# Reading the interface between a minibinder and ribosomal protein L7ae

The starting design is a 70-residue minibinder that lays two helices against a mostly helical face of its target, the 50S ribosomal protein L7ae from Bacillota.

Target sequence: MKNRNSEAGKFYSYLGLAMRAGRVVSGEDAVESAARRGKVQLLIVAEDASENTRRKFSALARSYRIPEVISGKKELLGQAMGRAPRAVVGVTDRGFARMLSESVQGSVQENDEE

Starting binder sequence: SEELERKISEYIEIYKELFERKMAFLERVRRNPGDKGITERARAQAEAIESKEDKVLKEIVELDKEIKAQ

On binder helix 1, E5 and S9 make polar contacts with target R20, while I12, Y15, K16 and F19 together cover target R20, A21, R23, D93 and F96. On helix 2, L57, I60 and V61 meet a nonpolar patch formed by target L17, G95, F96 and M99. Binder D64 hydrogen-bonds to target S13, and binder E53 lies near the like-charged target D93.

All structures and binding changes here come from a computational model that assesses predicted interfaces; none is measured. Each variant alters the best binder so far, called the parent sequence, and is compared with it.

## 1. K65→E

K65, on binder helix 2, has no steady contact with the target. What does reversing its charge do?

Prediction: The change is predicted to improve binding, and the variant becomes the parent sequence. E65 grazes target K10 and Y14, and binder V61 now also packs against Y14. An acid probably suits the neighborhood of K10 better than another lysine does.

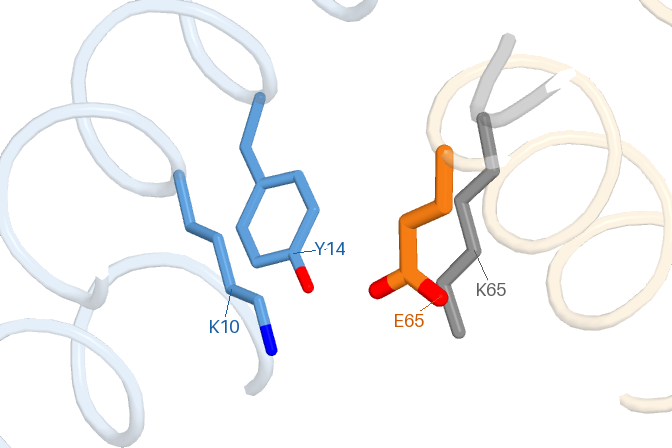
K65→E beside target K10 and Y14, with the old side chain gray, the new one orange and target residues blue. Dashes in these pictures mark polar contacts in a single prediction; a bond that most other predictions lack is treated as absent in the text.

## 2. L57→I/I60→V

On helix 2, L57 rests on target G95, F96 and M99, and I60 on target L17. How do two close chemical relatives fare in their place?

Prediction: The variant ranks far worse, and the model cannot place it reliably. Branching nearer the backbone at 57 and losing a carbon at 60 may spoil a close fit, though the two effects cannot be separated.

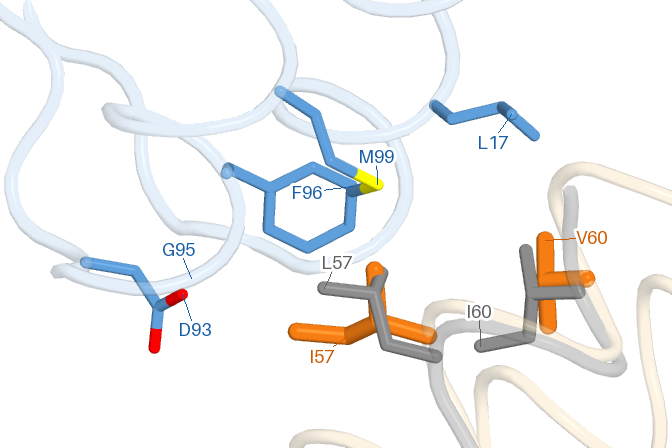
L57→I/I60→V with target L17, D93, G95, F96 and M99.

## 3. K16→W/F19→R

On helix 1, K16 lies against target A21 and F19 against target R23. What follows when they become tryptophan and arginine?

Prediction: A large predicted loss follows, with no dependable pose. Tryptophan may be too bulky beside A21, or the new arginine may repel target R23.

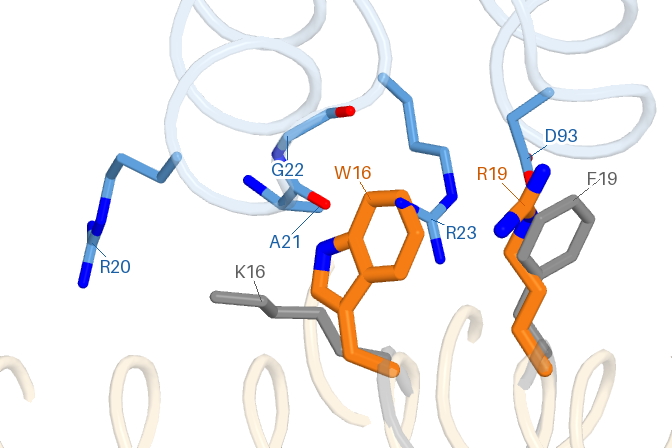
K16→W/F19→R overlaid on the parent pose, near target R20, A21, R23 and D93.

## 4. F19→W

The ring of binder F19 packs against target R23. Does a larger aromatic side chain make a difference?

Prediction: The variant ranks about level with the parent sequence and is not kept. W19 also packs against R23, suggesting that either ring offers the arginine a suitable flat face.

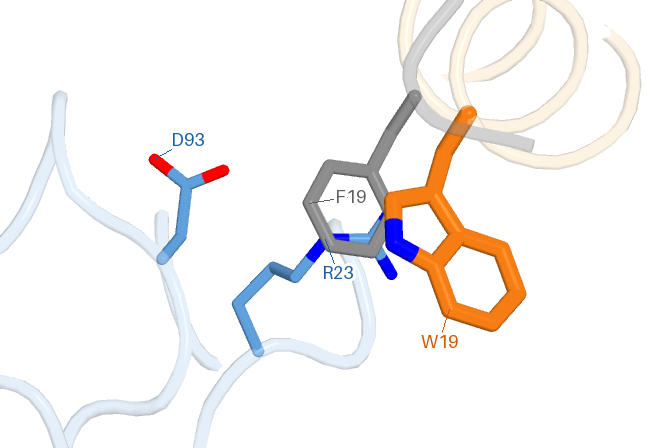
F19→W with target R23 and D93.

## 5. D64→M

D64, on helix 2, hydrogen-bonds to target S13 and touches target L17. How does a flexible, nonpolar methionine compare?

Prediction: It scores far below the parent sequence, and no binding arrangement emerges with confidence. Losing the carboxylate that pairs with the serine hydroxyl is a plausible cause.

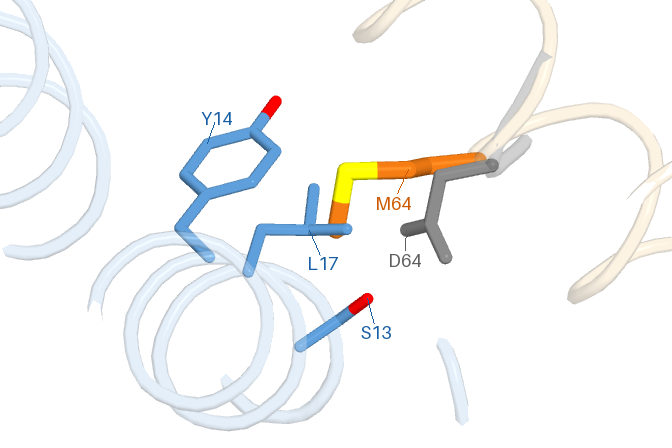
D64→M overlaid on the parent pose, near target S13, Y14 and L17.

## 6. Y15→E/L57→V

Binder Y15 hydrogen-bonds to target D93 and packs against D93 and F96, while binder L57 covers target G95, F96 and M99. What do glutamate and valine do here?

Prediction: The pair is predicted to impair binding severely, and its placement is uncertain. Glutamate likely confronts D93 with a like charge, and valine may fall short of the nonpolar patch. Either could contribute.

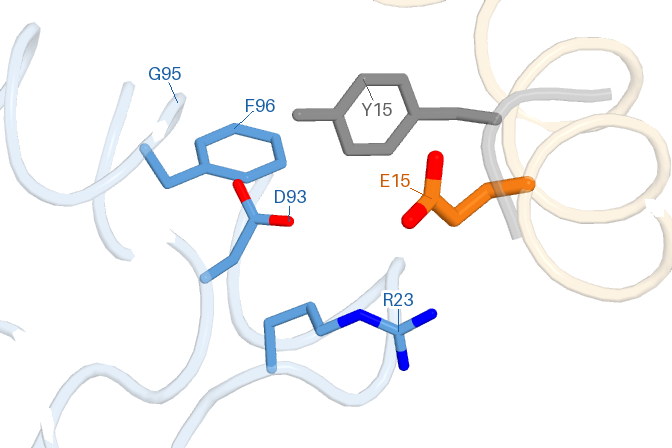
Y15→E overlaid on the parent pose, near target R23, D93, G95 and F96.

## 7. E5→W/F19→E

On helix 1, E5 now only brushes target R20, and F19 leans on target R23. What if the first becomes aromatic and the second acidic?

Prediction: The variant ranks worse. W5 packs against R20 and binder D54 gains a salt bridge to target R98, but E19 sits close to target D93. That repulsion and the missing ring beside R23 probably outweigh the added contacts.

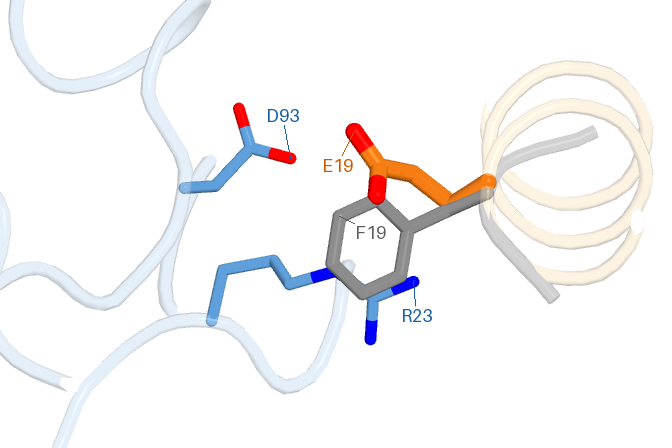
F19→E with target R23 and D93.

## 8. K16→N/E65→P

Binder K16 packs against target A21, and binder E65 lightly touches target K10 and Y14. How does the design respond to asparagine and proline?

Prediction: The predicted loss is large, and the pose is unresolved. Proline may disrupt the end of helix 2, while asparagine lacks the long carbon chain that lysine can lay against A21.

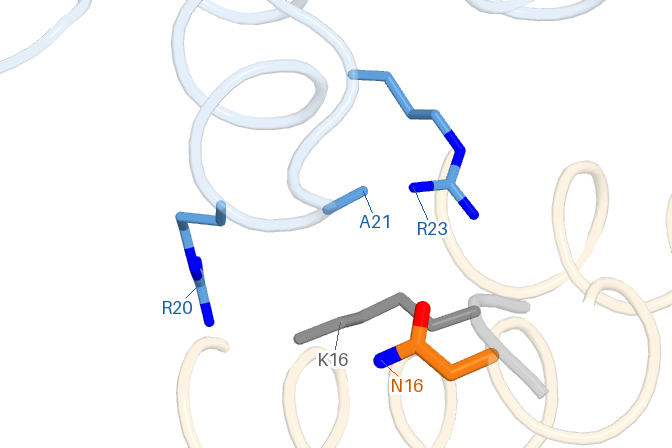
K16→N overlaid on the parent pose, near target R20, A21 and R23.

## 9. Y15→G/V61→L

Binder Y15 engages target D93 and F96, and binder V61 sits against target Y14 and M99. What comes of removing one side chain and enlarging the other?

Prediction: This variant scores far below the parent sequence. L61 keeps the same partners, but G15 only skims target R23 and the pose shifts. Binder S9 and I12 let go of target R20, and binder K16 leaves target A21. Binder I8 takes up both of those partners, and binder Y11 hydrogen-bonds to target D93. The missing tyrosine seems the likelier cause, although it is not isolated here.

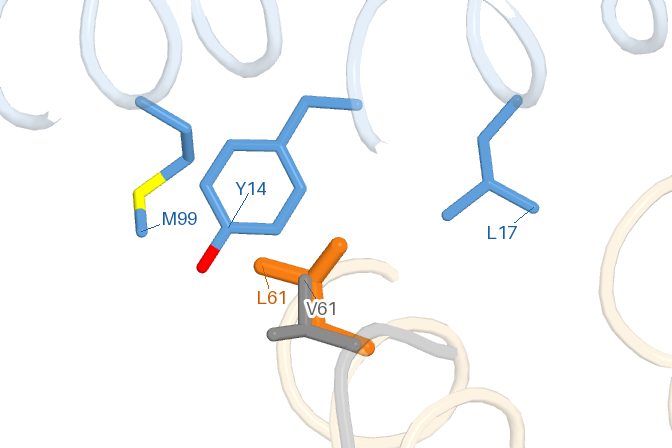
V61→L with target Y14, L17 and M99.

## 10. D64→L

Binder D64 has a hydrogen bond to target S13 and rests on target L17. What happens with leucine, similar in shape but nonpolar?

Prediction: Leucine is predicted to impair binding. L64 packs against target S13, Y14 and L17, but that wider contact apparently does not repay the lost hydrogen bond.

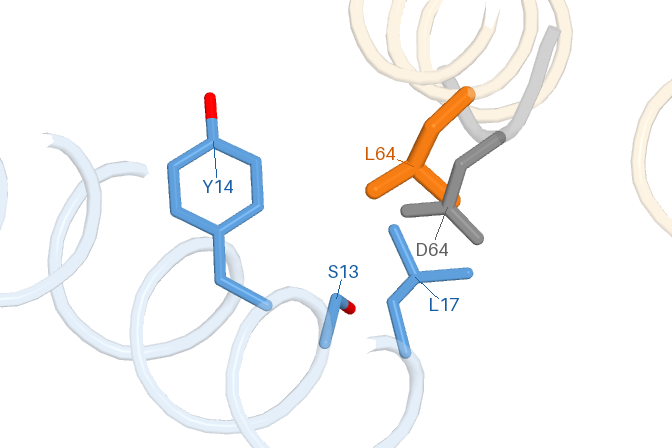
D64→L with target S13, Y14 and L17.

## 11. E5→D/I12→Y

On helix 1, E5 grazes target R20, and I12 nestles against target R20 and A21. What is the effect of a shorter acid together with a large ring?

Prediction: The pair ranks far worse, with no trustworthy placement. Since E5 makes so little contact, crowding by tyrosine at 12 is the more plausible explanation, though unconfirmed.

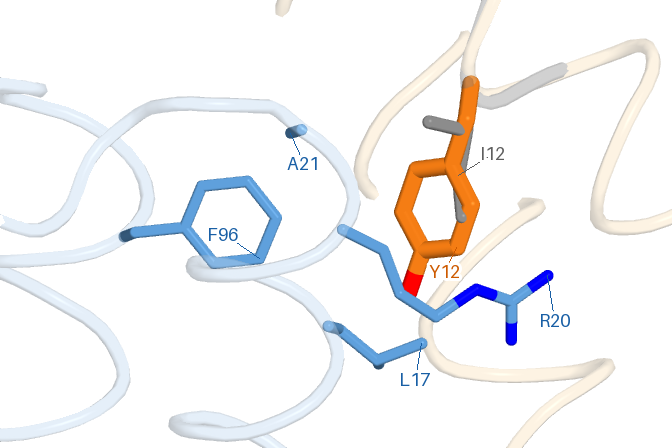
I12→Y overlaid on the parent pose, near target L17, R20, A21 and F96.

## 12. D64→Y/K68→T

Near the end of helix 2, D64 bonds to target S13 and touches target L17, while K68 just reaches S13. How do tyrosine and threonine fare?

Prediction: They bring a large predicted loss, and the model settles on no reliable complex. This fits the other replacements of binder D64, which also remove its carboxylate, although K68→T may share the blame.

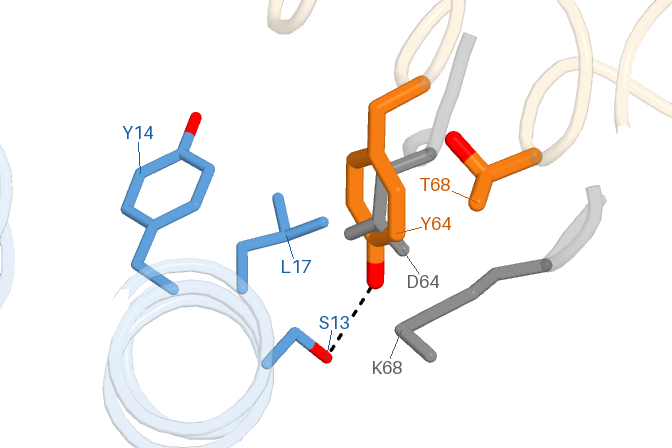
D64→Y/K68→T with target S13, Y14 and L17.

## 13. Y15→H

Binder Y15 hydrogen-bonds to target D93 and packs against D93 and F96. What does histidine, a smaller polar ring, do there?

Prediction: Histidine scores below tyrosine. H15 keeps a hydrogen bond to D93 and packs against target R23, but leaves F96. The pose shifts as in variant 9, with binder I8 and Y11 gaining contacts while S9, I12 and K16 lose some. Tyrosine's reach to F96 may therefore help hold helix 1 in position.

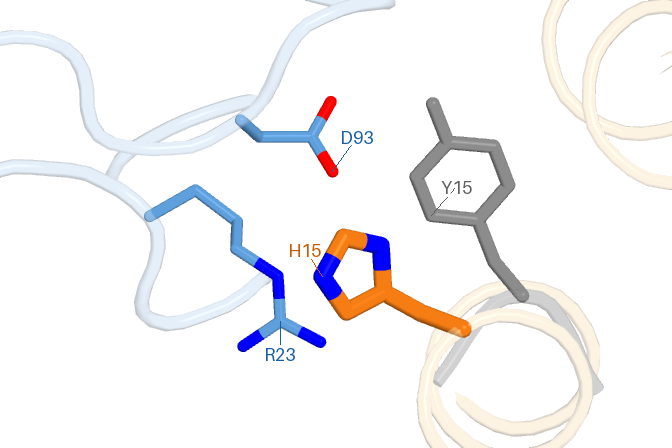
Y15→H near target R23 and D93, with the parent binder overlaid on the variant's pose.

## 14. I12→D

Binder I12 packs against target R20 and A21. What results from putting an aspartate beside that arginine?

Prediction: The change is predicted to impair binding greatly, leaving no convincing pose. Any attraction to R20 apparently fails to offset the lost nonpolar packing and the cost of shielding a charge from water.

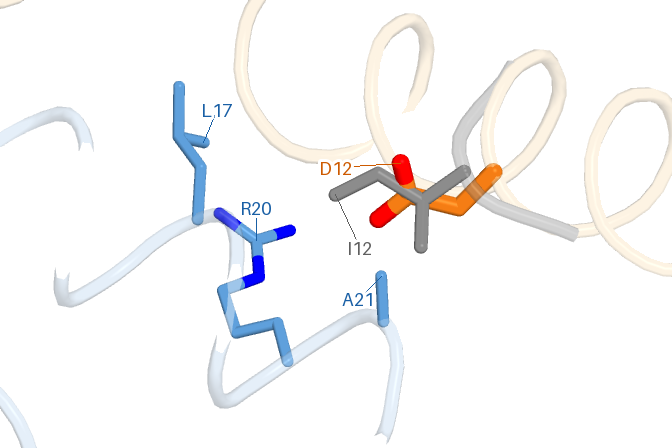
I12→D overlaid on the parent pose, near target L17, R20 and A21.

## 15. M23→E/E53→M

In the parent sequence, neither M23 on helix 1 nor E53 on helix 2 touches the target consistently. What does swapping them do?

Prediction: The swap ranks better and is carried forward. E23 has no steady contact, and M53 brushes target D93. Binder F19 now also packs against D93, binder E50 meets target R94, and binder D54 forms a salt bridge with target R98. Removing an acid near D93 may let this region settle closer, but neither change is tested alone.

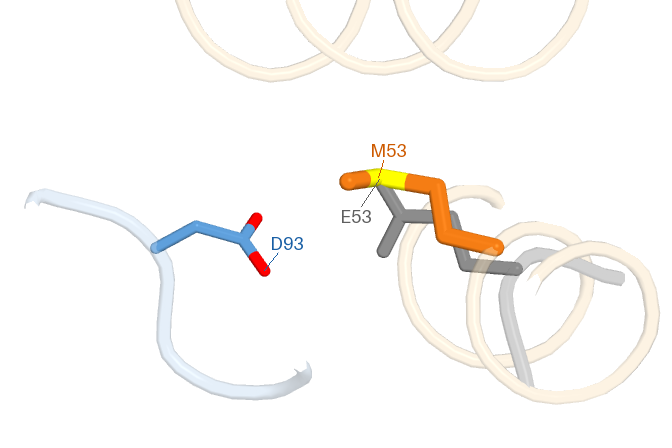
E53→M with target D93.

## 16. E66→A

E66, near the end of binder helix 2, makes no lasting contact with the target. Does trimming it to alanine matter?

Prediction: There is a predicted gain, and the change joins the parent sequence. A66 has no steady contact either, though binder K68 now packs against target S13. The contacts explain little; alanine's preference for helices may steady this end of the binder.

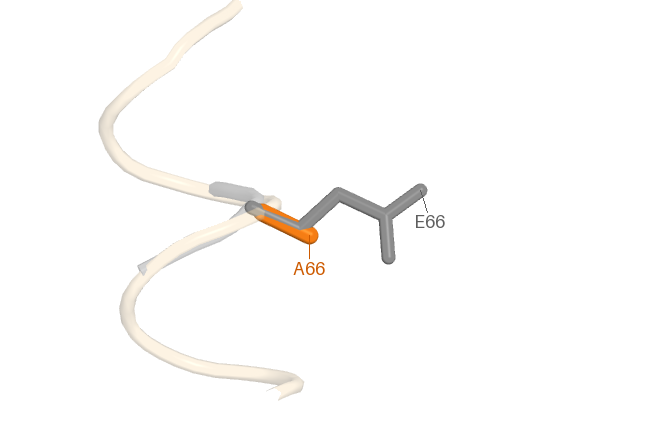
E66→A, with no target residue near enough to draw.

## 17. L57→Q

Binder L57 lies on target G95, F96 and M99. How does a polar side chain of similar size compare?

Prediction: Glutamine ranks far worse. The binder adopts a different pose, in which Q57 hydrogen-bonds to target S13. The nonpolar patch probably offers an amide too few hydrogen-bond partners.

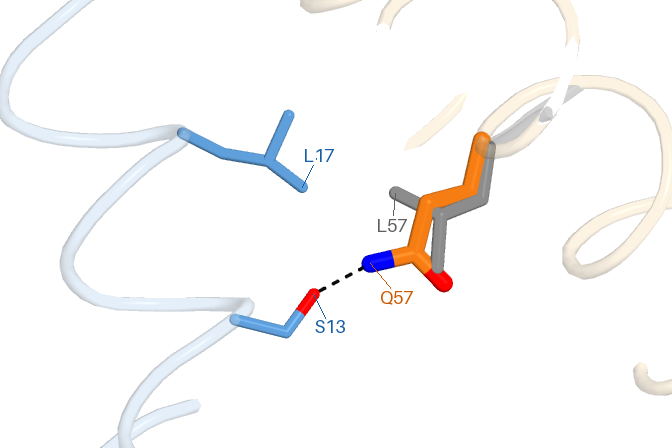
L57→Q near target S13 and L17, with the parent binder overlaid on the variant's pose.

## 18. E40→G/D64→M

On helix 2, E40 has no regular target partner, while D64 bonds to target S13 and touches target L17. What do glycine and methionine do in the current parent sequence?

Prediction: The variant scores far below it. G40 stays out of the interface, and M64 packs against target S13, Y14 and L17 without the hydrogen bond. Binder K68 stops packing against S13, although binder E5 gains a salt bridge to target R20. Variant 5 suggests that D64→M could account for the loss, and glycine may also loosen the helix.

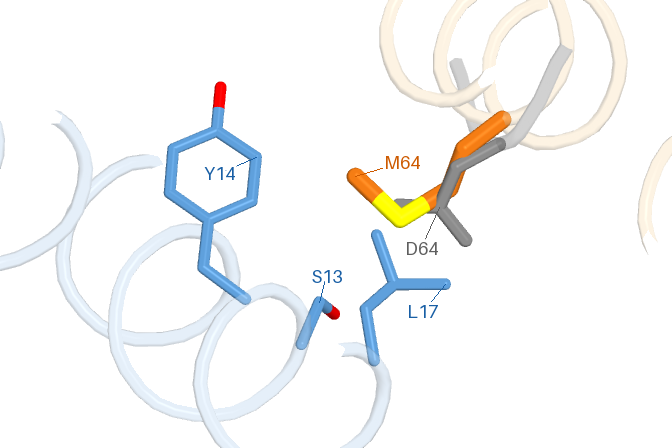
D64→M with target S13, Y14 and L17.

## 19. K68→Q

Binder K68 now hydrogen-bonds to target S13 and packs against it. What does an uncharged glutamine do in its place?

Prediction: The ranking is essentially unchanged, and the parent sequence keeps K68. Q68 only grazes S13, which suggests that this contact at the helix tip contributes little.

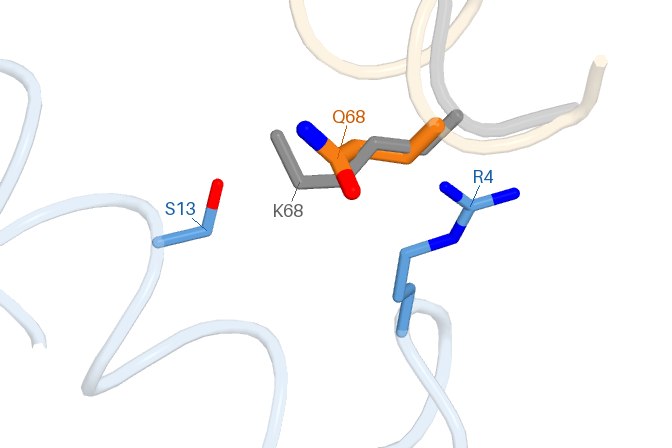
K68→Q with target R4 and S13.

## The best design and what the target favors

The best design carries M23→E/E53→M/K65→E/E66→A and ranks far better than the start. Its interface is predicted with confidence and includes salt bridges from binder D54 to target R98 and from binder E65 to target K10.

Final binder sequence: SEELERKISEYIEIYKELFERKEAFLERVRRNPGDKGITERARAQAEAIESKMDKVLKEIVELDEAIKAQ

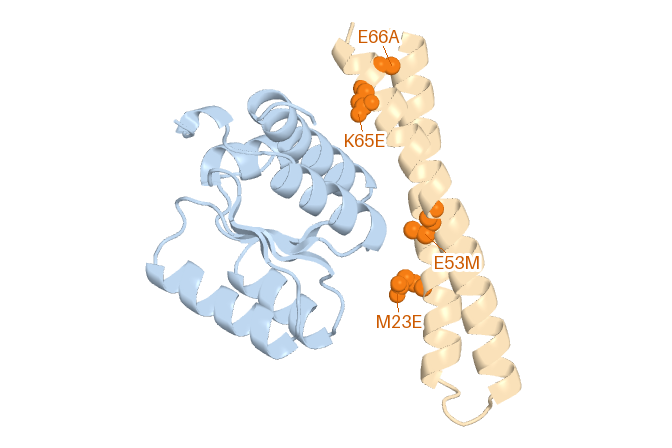
The whole final complex, with the target pale blue, the binder pale orange and side chains that differ from the start as orange spheres.

On binder helix 1, the predictions favor a compact nonpolar isoleucine at 12 against target R20 and A21, a tyrosine at 15 reaching target D93 and F96, and an aromatic ring at 19, phenylalanine or tryptophan, against target R23. Binder S9 and K16 complete this face.

On helix 2, they favor leucine at 57 on target G95, F96 and M99, with binder I60 and V61 extending the nonpolar contact to target L17 and Y14. At binder position 64, aspartate, with its hydrogen bond to target S13, outranks every replacement tried. Around the edges, the predictions favor glutamate at 65, alanine at 66, and methionine at 53 together with glutamate at 23, while 68 accepts lysine or glutamine.

The predictions argue against placing acids beside target D93, putting polar side chains at binder positions 12 or 57, shrinking binder Y15, and trading the hydrogen bond at 64 for more packing. Paired changes also suggest caution with extra bulk at 12 or 16, reshaped side chains at 57 and 60, and proline or glycine within the helices.